Side-chain edits in an antibody Fv against a ubiquitin-like domain-containing protein

The target, a ubiquitin-like domain-containing protein from Brassicaceae: MEISITKVNGKSINLEVDDSSDTIHLKIHGPTRKLVLRLGPEPDMDLDSEPVMRISVSTLGGKTLNLEVKETDTTKIVKNKIRGLGGPSVNQQVLIFEGITLLSGRTLASYGIKTGSELLMMSQQCGC

The starting antibody Fv: VH: QVQLQQWGAGLLKPSETLSLTCAVYGGSISRSYWSWIRQPPGKGLEWIGEILSSGIISYNPSLKSRVTMSVDTSKNQFSLKVSSVTAADTAVYFCARRGDSEPAPDVWGKGTTVTVSS VL: QSVLTQPPSASGTPGQRVSISCSGSSSNFGNINVWWYQQLPGTAPKLLIFDNNKRPSGVPDRFSGSKSGTSASLAISGLRSEDEADYYCAARDWERAELVFGTGTKVTVL

In silico complex, binder last:
């Protein structure tokens, strides 16, 4: 999605912002709206009570990962959680659920993924 | 800004159980991994393990048989127990937060010095 | 078992540049995402560098990180007496899902 940020001098810049995995936090302050870009490895600590679910991810090497996710999380968020456990980079991961390759921008709910769902993770071929 | 405050008994005898607690301020305990790391005097950092509020846990395998971690979501706290301590468990113990998409912690407690005497 | 090896010490005079290496297991190091911590005497570690080369807000730009296919490096330019501390790299071991800290480097300002 695209976000327009207006500087205090009135000039604007447009950013293409991916709403997954990035550590960008945006705040609006005061009677004049300002967007503050903060860089850092801050988790998305959601204070609302959105339900969480447990899923498993199997690898071809026989490893099984247990993840805590929300149904509104995107496939990219799941890939980043796998990377947080030391897994391959997001671009190298292919996630499969019930024979369907998951697209990074789609939510888990759009694929019918629920608590107890089992995903398969494959790494894309590389010369490693 | 998330902040961590930790406490627990600092002096133990061999064979006792070490028990430490860490409170989370400025954020919810949900959806992050909550880690314990220790540092023996004059030595490097050693990861003990981590826990999600849902009960998903990873332990350092060299310590796994003696370590228990738990989360109390109603108090916004998480805890470490190490059973059957010896002098080798003397260290500063840190609690820490790791985002669930990040490989390592971004917020640390101030540490609790634990001494195991004879 | 992953090991992150660092030199035990490094030193410089004020204003100089100091570099600290962090070497991992050779087979998978190119994919490892390295973090760096500063530990001032008697304090908890503080995050200096995340994701190999990124600085959190509030970390001076004289701290920089880089990573090659063989090692990661933390550089401190414009060395100051307040930079005298222990420095640790960290990365996640994929085989075991364990967090591994480097062996640590003591930086001394002469």
């Amino acid at each position: 999605m695209e976000i327009s940020i207006t500087k205090v001098n009135g000039k604007s810049i447009n950013l293409e912002v991916d709403d997954s995995s990035d550590t960008i936090h945006l705040k609006i302050h005061g009677p004049t709206r300002k967007l503050v870009l903060r860089l850092g490895p801050e988790p998305d600590m959601d204070l609302d009570s959105e339900p969480v679910m447990r899923i498993s991810v199997s690898t071809l090497g026989g490893k099984t990962l247990n993840l805590e996710v929300k149904e509104t999380d995107t496939t990219k968020i799941v890939k980043n959680k796998i990377r947080g456990l030391g897994g391959p980079s997001v671009n190298q991961q292919v996630l499969i659920f019930e024979g369907i390759t998951l697209l990074s921008g789609r939510t888990l709910a759009s694929y019918g993924i629920k608590t107890g769902s089992e995903l398969l993770m494959m790494s894309q071929q590389c010369g490693c | 800004q998330v902040q961590l405050q930790q406490w627990g008994a600092g002096l133990l005898k061999p064979s006792e159980t070490l028990s430490l607690t860490c409170a989370v301020y400025g954020g919810s305990i949900s959806r992050s991994y909550w880690s314990w790391i220790r540092q023996p005097p004059g030595k490097g950092l050693e990861w003990i393990g981590e826990i999600l509020s849902s009960g998903i846990i990873s332990y350092n395998p060299s310590l796994k048989s003696r370590v228990t971690m738990s989360v109390d979501t109603s108090k916004n706290q998480f805890s470490l127990k190490v059973s059957s301590v010896t002098a080798a468990d003397t260290a500063v113990y840190f609690c820490a937060r790791r985002g669930d998409s990040e490989p390592a912690p971004d917020v640390w407690g101030k540490g609790t010095t634990v001494t195991v005497s004879s | 078992q992953s090991v992150l090896t660092q030199p035990p010490s490094a030193s410089g005079t004020p204003g100089q540049r100091v570099s600290i290496s962090c070497s991992g297991s050779s087979s998978n190091f190119g994919n490892i995402n390295v973090w760096w911590y500063q530990q001032l005497p008697g304090t908890a570690p503080k995050l200096l560098i995340f994701d190999n080369n990124k600085r959190p807000s509030g970390v001076p730009d004289r701290f920089s990180g880089s990573k090659s296919g063989t090692s990661a490096s933390l550089a401190i330019s414009g060395l100051r007496s307040e930079d005298e501390a222990d420095y640790y790299c960290a990365a996640r071991d994929w085989e075991r899902a364990e967090l591994v800290f480097g062996t640590g480097t003591k930086v001394t300002v002469l």

Binder residues carry H: for the heavy chain or L: for the light, and target residues have no prefix. Numbering is sequential along each chain. All structures and binding effects here were computed, and none was measured.

The site spanned target strands, a helix and the loop following it. On the strands, H:S54 hydrogen-bonded to R54 and E68, and H:I56 lay against N66 and L67. Nearby, H:R31 formed a salt bridge with D73. CDR-H3 met the helix at N80, K81 and G84, while CDR-L3 covered L85 and its neighbors. Each mutant was compared with the parent sequence, meaning the best design up to that point.

With H:S54P and H:R97N together, predicted engagement of the target persisted about unchanged. H:S54 had bonded to R54 through its backbone and also to E68, whereas H:R97 had no lasting target contact. Proline lacks both a hydroxyl and a backbone NH, so a cost would have been reasonable. The mutant could not be placed reliably, leaving the tie unexplained, and neither edit was kept.

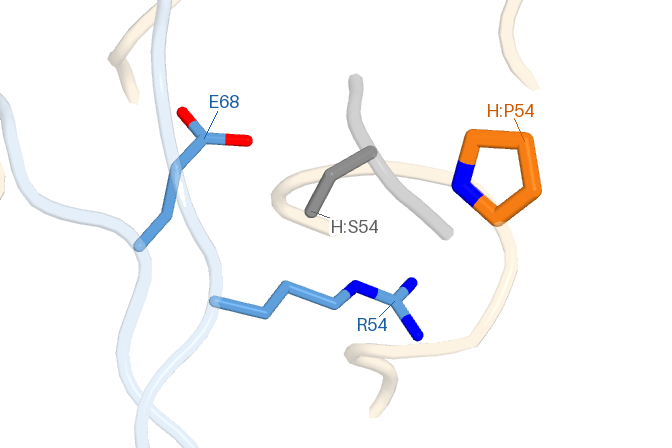
H:S54P overlaid on the earlier pose near R54 and E68, with the old side chain gray, the new one orange and target residues blue. Dashes in these pictures mark polar contacts in a single prediction; the text goes by what most predictions agree on, which may be fewer bonds.

L:W94Y, in CDR-L3, was predicted to disfavor binding. The tryptophan had nestled among K63, L65, I82, L85, G86, G87 and M121, a largely nonpolar patch. Tyrosine's position was uncertain, but its smaller, more polar ring probably covered that surface less well. Tryptophan stayed.

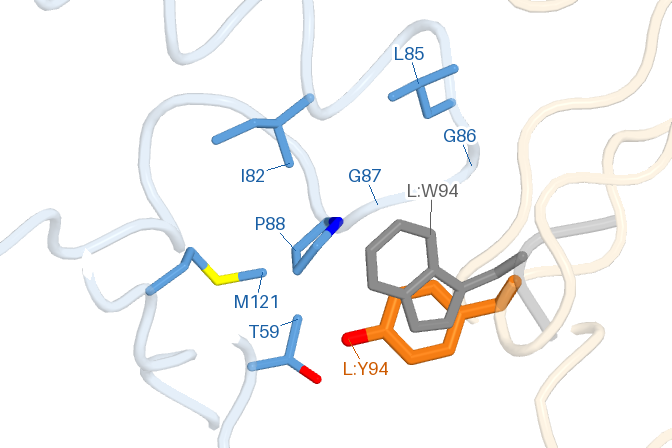
L:W94Y with target residues including I82, L85, P88 and M121.

In a word, the prediction for H:R31N was worse. This CDR-H1 arginine had paired with D73 and leaned on K70, despite the positive charges of K70 and K81. No dependable pose emerged for the mutant, but a short, neutral asparagine could not have supplied the salt bridge. The edit was dropped.

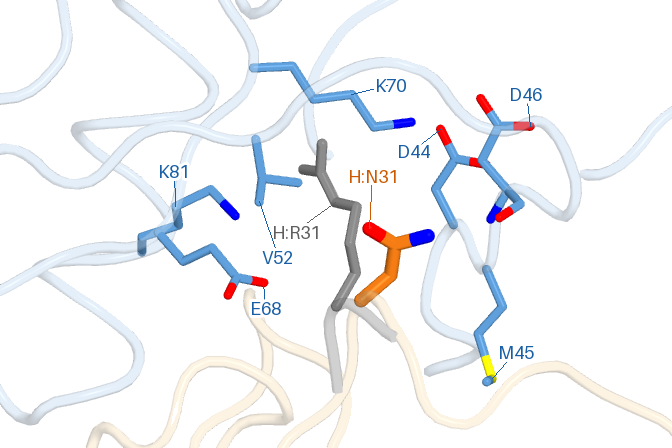
H:R31N overlaid on the earlier pose, with target residues including D44, D46, K70 and K81.

With H:S53N, the modelled binder held the target about as firmly. The serine, in CDR-H2, had only grazed E68, and asparagine found no consistent partner, so there seemed to be little lost or gained. The parent sequence stood.

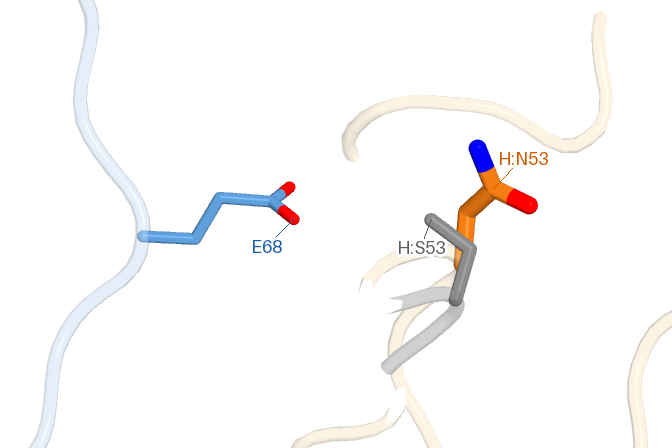
H:S53N beside target residue E68.

The H:R31D mutant was expected to bind less tightly than the parent sequence. Aspartate might have suited K70 and K81, but it put a negative charge where arginine had paired with D73. The bound arrangement was unclear, although this result and the asparagine one both suggested that the salt bridge outweighed repulsion from the lysines. Arginine remained.

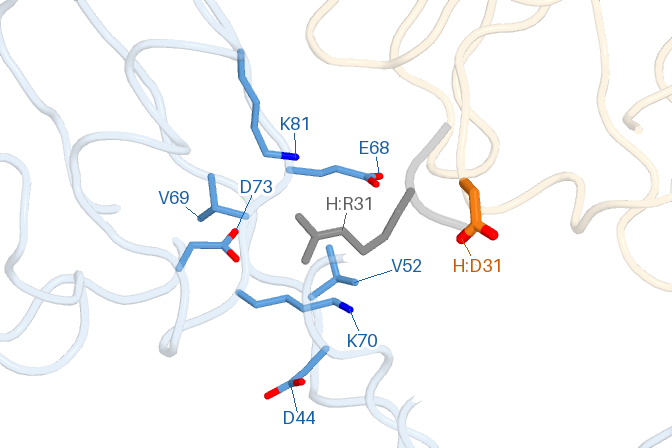
H:R31D with target residues including K70, D73 and K81.

Predicted engagement of the target intensified with H:G99W. Glycine at this CDR-H3 position had made no stable contact, whereas tryptophan lay along the loop residues P41, E42 and P43 and hydrogen-bonded to the P41 backbone. Elsewhere, H:R31 gained a salt bridge with D46, and the backbones of L:S57 and target L39 formed a hydrogen bond. The broad ring plausibly gave this loop a surface to settle against. This mutant became the parent sequence.

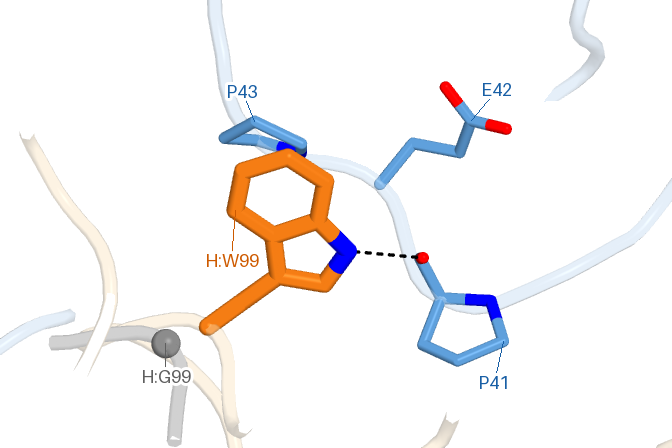
H:G99W beside target residues P41, E42 and P43.

L:W94E strongly disfavored binding in the prediction. It swapped the ring that had covered L65, I82, L85 and M121 for a charged group that is costly to bury. The mutant had no trustworthy pose, but together with the tyrosine result it pointed to a need for a large nonpolar surface here. It was discarded.

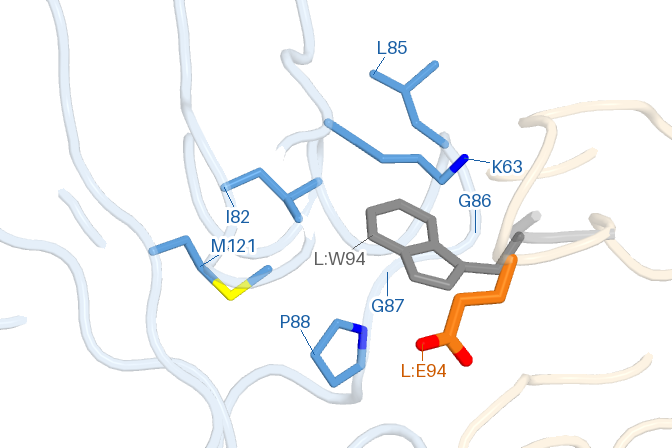
L:W94E with target residues including K63, I82, L85 and M121.

The computed verdict on L:D51M was, in a word, worse. The CDR-L2 aspartate had formed a salt bridge with R83 on the helix. Where methionine would sit was unresolved, but losing that charge pair was the likely cost. Aspartate was retained.

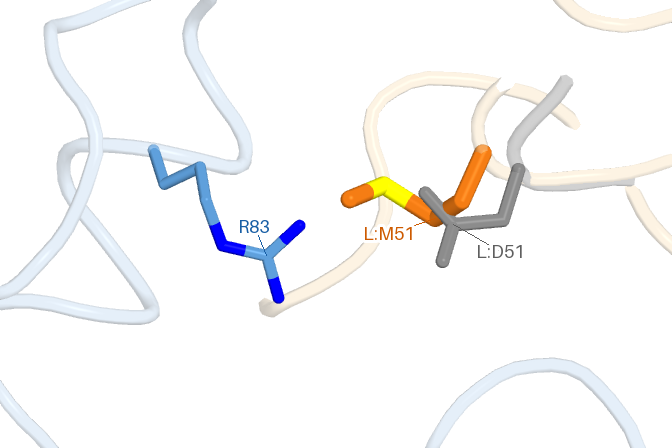
L:D51M beside target residue R83.

With H:R31S, the binder was predicted to hold the target less firmly. Arginine had bridged to D46 and D73, while serine made no sustained contact. The binder also shifted, and H:W99 lost its hold on P41 and E42. The long, positive side chain therefore seemed to help position the wider interface, and it stayed.

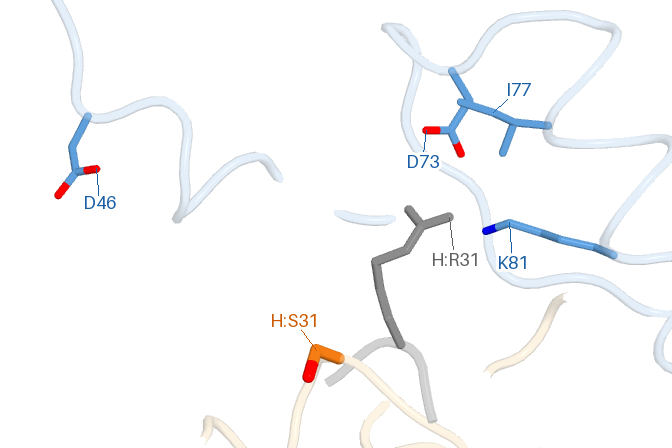
H:R31S with target residues D46, D73, I77 and K81.

Taken together, H:S53D and H:S54R were expected to give looser binding than the parent sequence. H:S53 had brushed E68, and H:S54 had bonded to E68 and target R54. The new aspartate may have repelled E68, or the new arginine may have repelled R54. With an uncertain pose and simultaneous edits, neither could be singled out, and both were dropped.

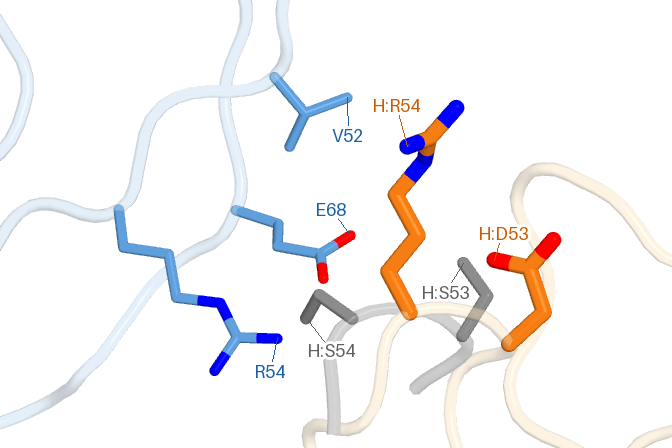
H:S53D and H:S54R with target residues V52, R54 and E68.

Modelled engagement of the target grew stronger with H:G55E. Glycine had scarcely reached R54, whereas glutamate rested against it. Opposite charges may have helped, although no salt bridge appeared. The hydrogen bond to E68 also passed from H:S54 to H:S53. This edit joined H:G99W in the parent sequence.

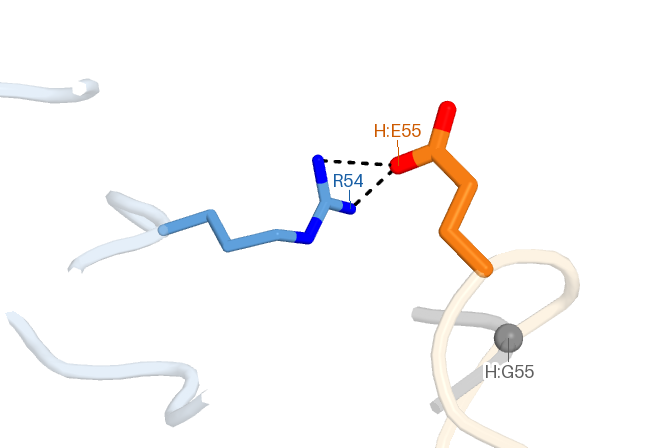
H:G55E beside target residue R54.

H:S53H, within CDR-H2, was computed to disfavor binding. Histidine preserved serine's hydrogen bond to E68, but H:R31 lost its salt bridge with D46 and its packing against D46 and K70. The bulkier ring may have disturbed the neighboring loop, a reminder to look beyond the edited residue. Serine was kept.

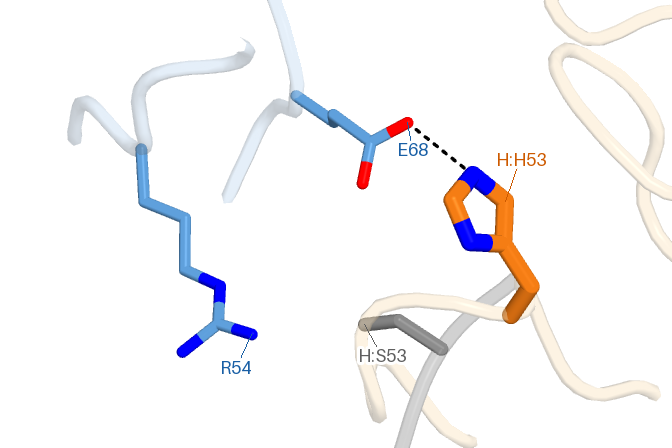
H:S53H with target residues R54 and E68.

Put briefly, the prediction for H:W99G with L:N31D was far worse. Returning to glycine removed the packing against E42 and P43, while neither residue at L:31 touched the target steadily. The binder moved, separating H:R31 from D46 and costing H:D100 its packing against K81, although L:R92 gained a hydrogen bond to the G84 backbone. The earlier H:G99W result made the missing ring a likely contributor, but the share due to L:N31D was unknown. Neither edit was carried forward.

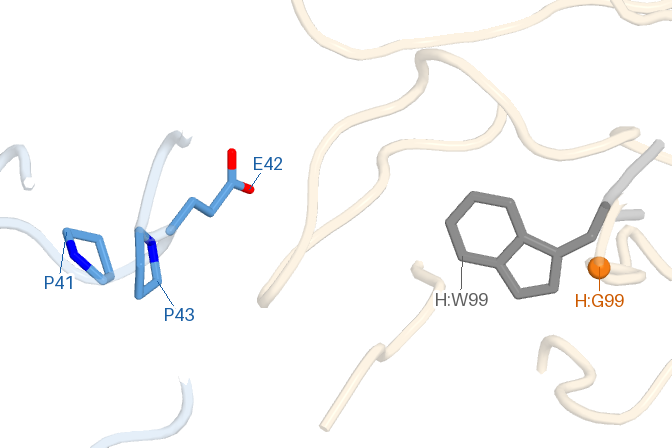
H:W99G beside target residues P41, E42 and P43.

With L:E95D and L:A97L, the modelled binder held the target more firmly. L:E95 had made a backbone hydrogen bond to K63, and the shorter aspartate formed a salt bridge with it instead. L:A97 had only skimmed L85, whereas leucine pressed against K63 and L65, plausibly extending the nonpolar contact. L:W94 lost its backbone hydrogen bond to K63. Both edits were kept, though their contributions could not be separated.

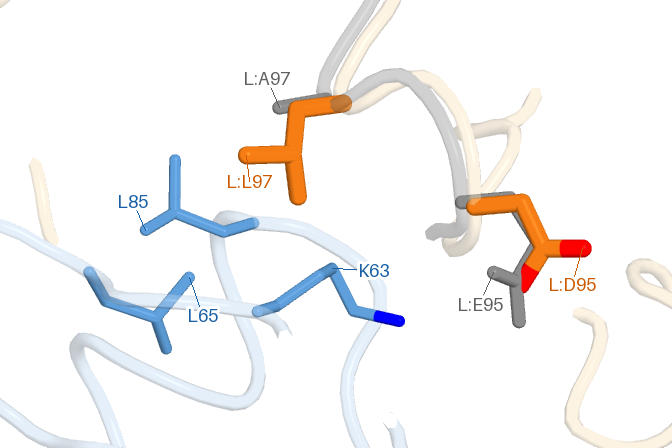
L:E95D and L:A97L with target residues K63, L65 and L85.

The best design overall combined H:G55E, H:G99W, L:E95D and L:A97L. It was predicted to bind far better than the start, with moderate confidence in its modelled interface.

Its sequence: VH: QVQLQQWGAGLLKPSETLSLTCAVYGGSISRSYWSWIRQPPGKGLEWIGEILSSEIISYNPSLKSRVTMSVDTSKNQFSLKVSSVTAADTAVYFCARRWDSEPAPDVWGKGTTVTVSS VL: QSVLTQPPSASGTPGQRVSISCSGSSSNFGNINVWWYQQLPGTAPKLLIFDNNKRPSGVPDRFSGSKSGTSASLAISGLRSEDEADYYCAARDWDRLELVFGTGTKVTVL

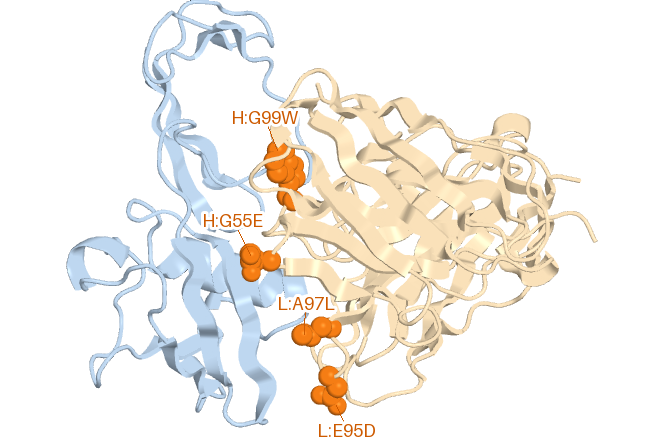
The whole final complex, with the target pale blue, the binder pale orange and the side chains that differ from the start as orange spheres.

For this target, the predictions favored tryptophan at L:94, over the nonpolar patch around L65, L85 and M121, and at H:99, against the loop from P41 to P43. They also favored matched charges: arginine at H:31 for D46 and D73, aspartate at L:51 for R83, and glutamate at H:55 beside R54. Near K63 and L65, aspartate at L:95 and leucine at L:97 were favored as a pair.

The predictions argued against tyrosine and especially glutamate at L:94, short neutral or acidic side chains at H:31, methionine at L:51 and histidine at H:53. They also disfavored combining H:S53D with H:S54R and, much more strongly, H:W99G with L:N31D. Overall, they favored broad aromatic contacts from both CDR3 loops, supported by charged side chains within reach of their partners.